The target is a GLPGLI family protein: MKKQIPFLLFLVFIQFQSLQAQQETAQQVLEKAIAYHDPNGNWGGLKTTFKVTMTTPERPERVSTIQVDFPKQVFNLTVKQAENTSHFKITNDGCDITLNGSAEFSEEDKEKMRLTCERGNFMKDYYTYLYGLPMKLNDPGTQLNPKVQKKTFKGKEYLVLNVTYDAEVGTDEWYFYFDPSTYAMEVYQFYHDESKNDGEYILLEGIEEINGIKMPKTRAWYVNKDNKYLGTDTLDKI

The starting nanobody, numbered sequentially along its chain, is: QVQLQESGGGLVQPGGSLRLSCAASGTSFGFFDMGWYRQAPGKERELVASIYLMGLAEYAESVEGRFTISRDNVKNTLYLQMNSLKPEDTAMYYCRDESSYSWGQGTQVTVSS

All structures and binding effects here are predictions, not measurements, and may be mistaken.

The first mutant, F32R in the binder's CDR1, is predicted to weaken binding. The phenylalanine rests against target M54, T56 and R59, while the arginine mutant cannot be placed with confidence. A positive charge probably suits neither the nonpolar methionine nor the nearby arginine.

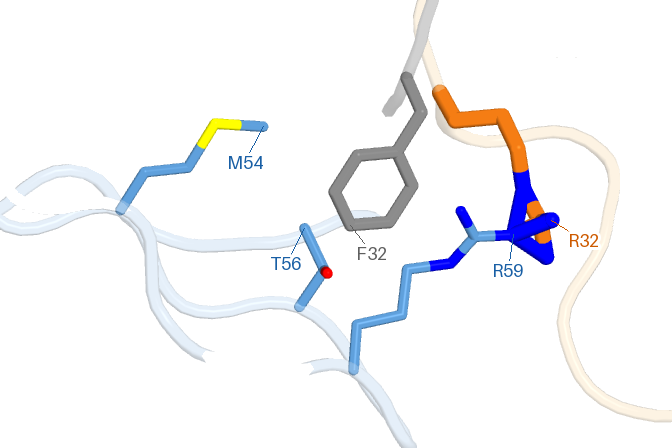
F32R with target M54, T56 and R59; close-ups show the old side chain in gray, the new one in orange and target residues in blue. In every panel, a dashed line is a polar contact in that particular model; only those that persist from model to model count as bonds in the text.

S28T, also in CDR1, leaves predicted binding about the same. The serine's hydrogen bonds to target R59 and K228 give way to packing against target L230, and binder N76 picks up a bond to K228. The trade appears even, and the starting design remains the parent sequence.

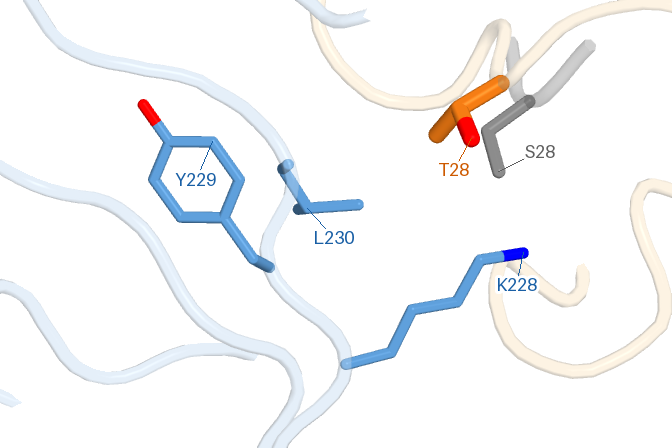
S28T with target K228, Y229 and L230.

Pairing Y52F with G55N in CDR2 comes out level in the prediction. The ring at 52 stays against target F122 and exchanges R114 for R119, while the asparagine forms a hydrogen bond to target H192. A new hydrogen bond need not bring a net gain, and neither mutation is kept.

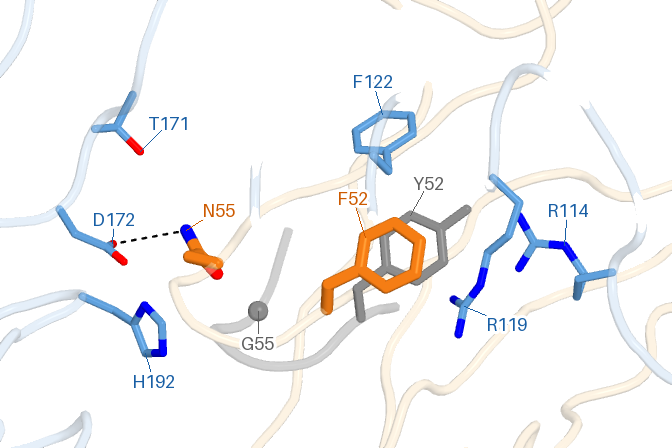
Y52F and G55N with target R114, R119, F122 and H192.

G30W in CDR1 is predicted to weaken binding greatly. The glycine only grazes target L230, and the mutant has no reliable pose. There may be no room for tryptophan, or the loop may need glycine's backbone freedom.

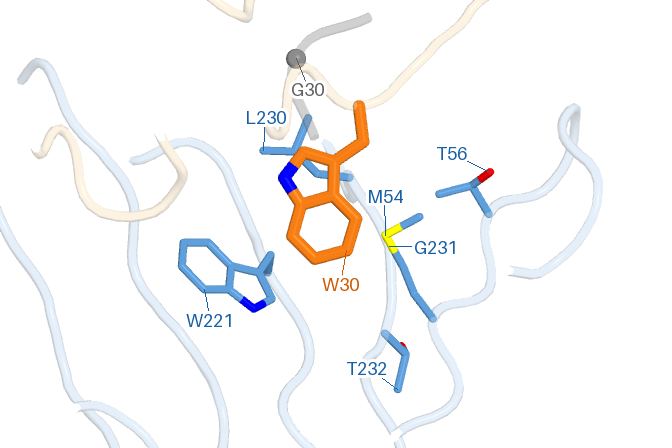
G30W with target M54, T56, W221 and L230.

With L56F in CDR2, the mutant comes out ahead in the prediction. The leucine lies against target F122, whereas phenylalanine reaches target Y126 and Y129, and binder Y52 and M54 gain packing too. A flat ring plausibly fits this aromatic stretch of helix better. This mutant becomes the parent sequence.

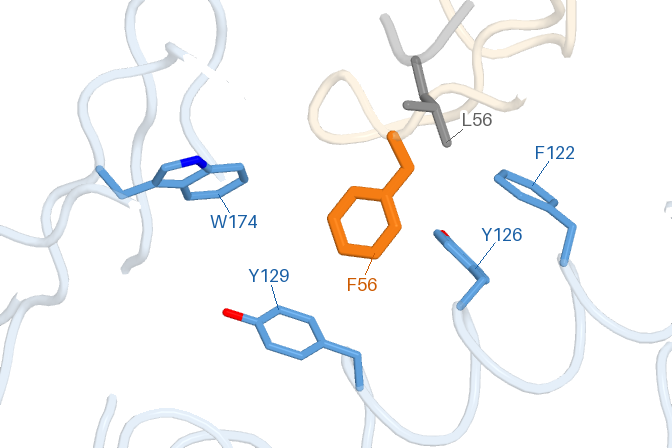
L56F with target F122, Y126, Y129 and W174.

Y52W in CDR2 makes little difference to predicted binding. Tryptophan keeps the tyrosine's packing against target R119, F122, M123 and Y126 and adds Y127, but gives up a hydrogen bond to R119. The position seems to accept different aromatic rings, and tyrosine stays.

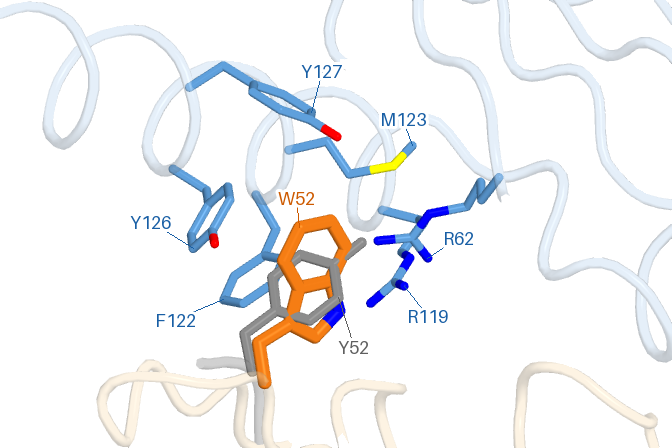
Y52W with target R119, F122, M123, Y126 and Y127.

Back in CDR1, F32I falls behind the parent sequence in the prediction. Isoleucine still meets target R59 but no longer reaches target M54 or T56, and binder S28 loses its backbone hydrogen bond to R59. Together with F32R, this suggests that the site needs both the reach and the nonpolar face of the ring.

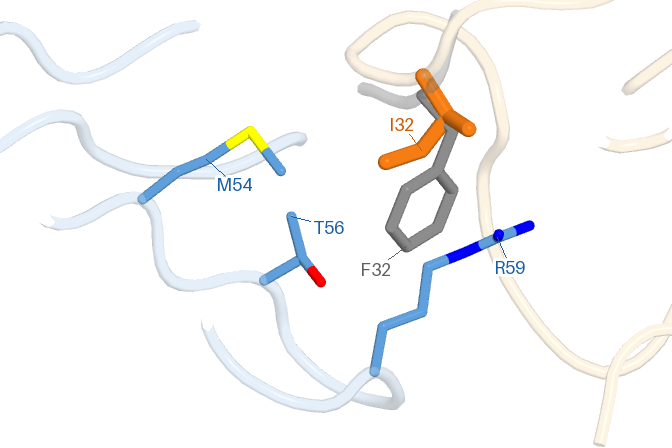
F32I with target M54, T56 and R59.

The CDR2 mutation M54W comes out far behind in the prediction. The binder's methionine sits among target L130, W174, Y188 and W221. Tryptophan adds target Y126 and I202, but binder Y52 loses target M123, binder F56 loses target Y129, and the salt bridge from binder R45 to target E111 disappears. A bulky, rigid ring may displace the rest of the binder where a flexible chain adapts to the pocket.

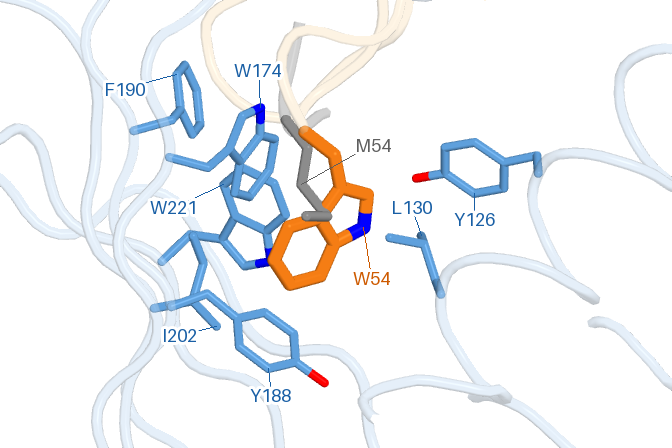
M54W with target Y126, L130, W174, Y188, I202 and W221.

Combining S28T in CDR1 with S99T in CDR3 has no clear effect on predicted binding. Binder T28 adds a hydrogen bond to target E58, while T99 packs against target R59 in place of the serine's hydrogen bond. These changes may cancel or may each matter little, and the parent sequence stands.

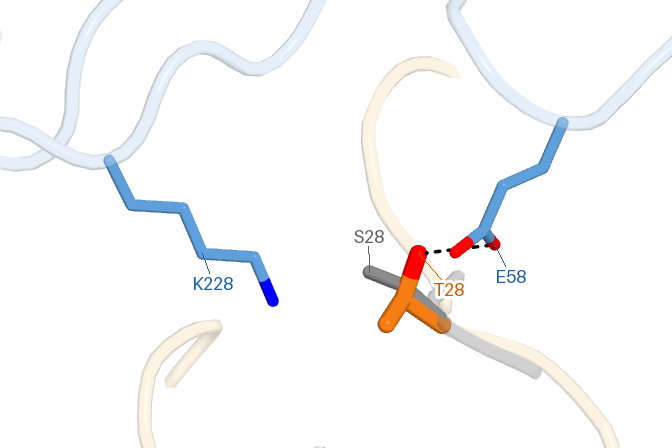
S28T with target E58 and K228.

The prediction is also essentially unchanged for S50I in CDR2. A hydrogen bond to target R114 becomes a packing contact, while binder L47 loses its contact with that arginine and binder E98 gains one. The contacts seem merely reshuffled, and serine is retained.

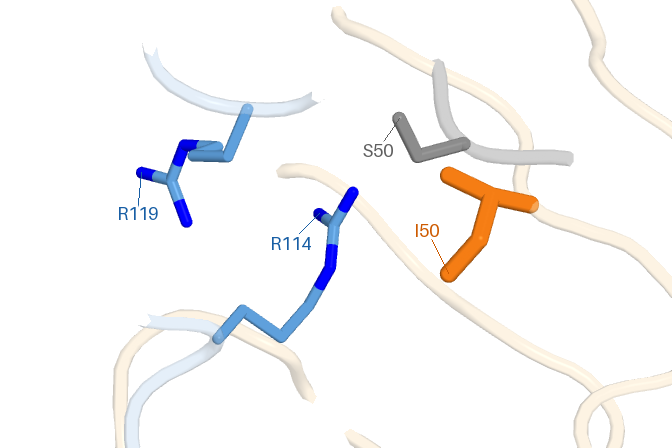
S50I with target R114 and R119.

F29Y in CDR1 is predicted to strengthen binding greatly. Phenylalanine hardly reaches target R59, but tyrosine lies along the target loop of P57, E58 and R59 and hydrogen-bonds to R59. The hydroxyl probably gives this position a polar partner for a charged loop, outweighing the packing that binder F31 loses against target W221 and L230. The mutation joins L56F in the parent sequence.

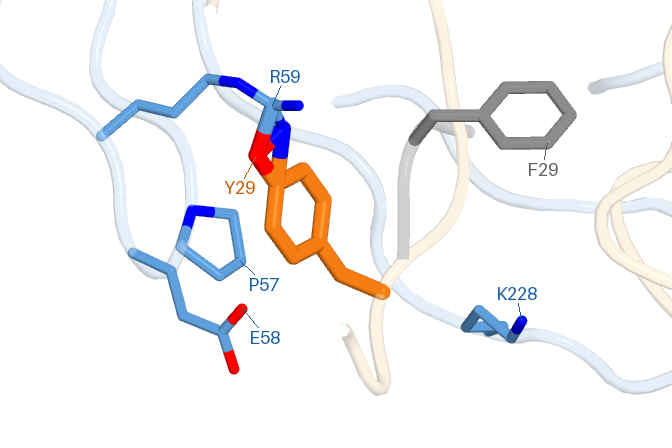
F29Y with target P57, E58, R59 and K228, the old binder overlaid on the new pose.

Y29D in CDR1 and Y101F in CDR3 together come out ahead in the prediction. The aspartate forms a salt bridge with target R59 and hydrogen bonds to target T56 and the backbone of E58 and R59, despite the nearby negative charge of target E58. Binder F101 keeps the contact with target K112 and adds M113, and the backbone of binder G30 now bonds to R59. Better charge pairing, better nonpolar packing or both could be responsible. Both mutations are carried forward.

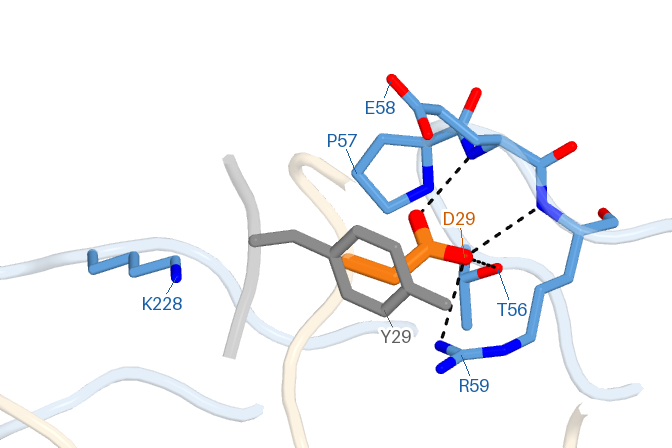
Y29D with target T56, P57, E58 and R59.

The CDR1 pair D29N and G30K is predicted to weaken binding sharply. Asparagine retains only a glancing contact with target R59, losing the aspartate's salt bridge and hydrogen bonds. Lysine finds no lasting partner, and the glycine's backbone bond to R59 is gone, as is the salt bridge from binder D33 to target R119. Removing the negative charge or replacing the glycine could each unsettle the loop, and this mutant cannot separate the two.

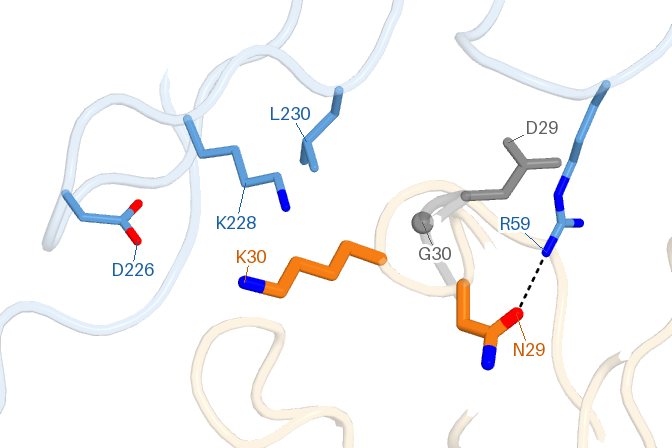
D29N and G30K with target R59, D226, K228 and L230, the old binder overlaid on the new pose.

In CDR2, F56Y lands far behind the parent sequence in the prediction. The ring still lies against target F122 and Y126 but loses Y129. That change hardly explains so large a drop, though a hydroxyl may be costly to bury here without a hydrogen-bond partner.

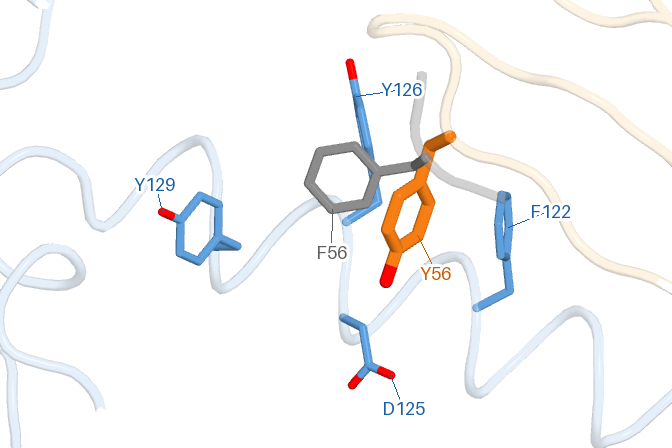
F56Y with target F122, D125, Y126 and Y129.

F56L in CDR2 together with F101L in CDR3 brings a large loss in predicted binding. Binder L56 keeps target F122 and Y126 but misses Y129, while L101 loses target M113 and only brushes K112. Leucine seems too small to replace either ring. This agrees with the earlier L56F result, although each mutation's share of the loss is unknown, and neither is kept.

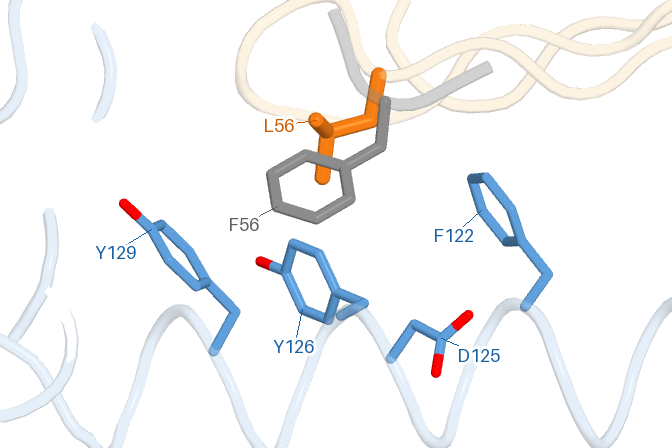
F56L with target F122, D125, Y126 and Y129.

The best design overall carries F29D, L56F and Y101F relative to the start. Its modelled interface is confident, and it is predicted to bind far more strongly than the starting nanobody: QVQLQESGGGLVQPGGSLRLSCAASGTSDGFFDMGWYRQAPGKERELVASIYLMGFAEYAESVEGRFTISRDNVKNTLYLQMNSLKPEDTAMYYCRDESSFSWGQGTQVTVSS

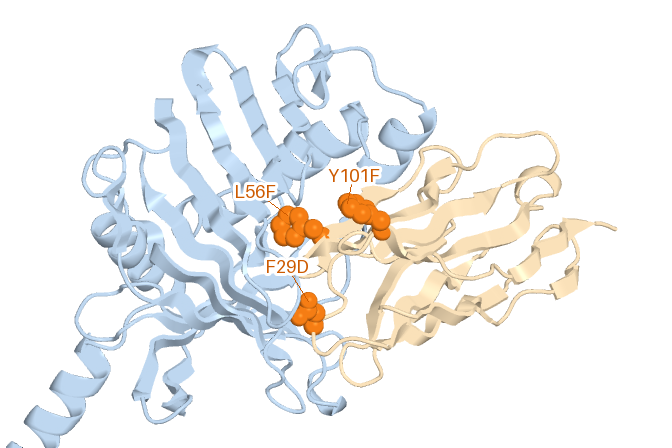
The whole final complex, with the target in pale blue, the binder in pale orange and side chains that differ from the start as orange spheres.

The predictions favor a binder that meets the target loop from T56 to R59 with polar groups and the target's aromatic surface with closely fitting nonpolar ones. In CDR1, that means a hydrogen-bonding side chain at 29, either tyrosine or, in the best design, an aspartate paired with target R59. Glycine is favored at 30, and phenylalanine at 32 against target M54 and T56.

In CDR2, they favor phenylalanine at 56 against target F122, Y126 and Y129, and a flexible methionine at 54 among target W174, Y188 and W221, while several aromatic residues serve at 52. In CDR3, phenylalanine at 101 covers target K112 and M113, though its contribution is never isolated. Binder D33, E58, D97 and E98 form salt bridges with target arginines, but their importance is untested.

The changes tried at binder positions 28, 50, 52, 55 and 99 offer no predicted gain. The predictions argue against tryptophan at 30 or 54, arginine or isoleucine at 32, tyrosine or leucine at 56, and giving up the charge at 29 together with the glycine at 30.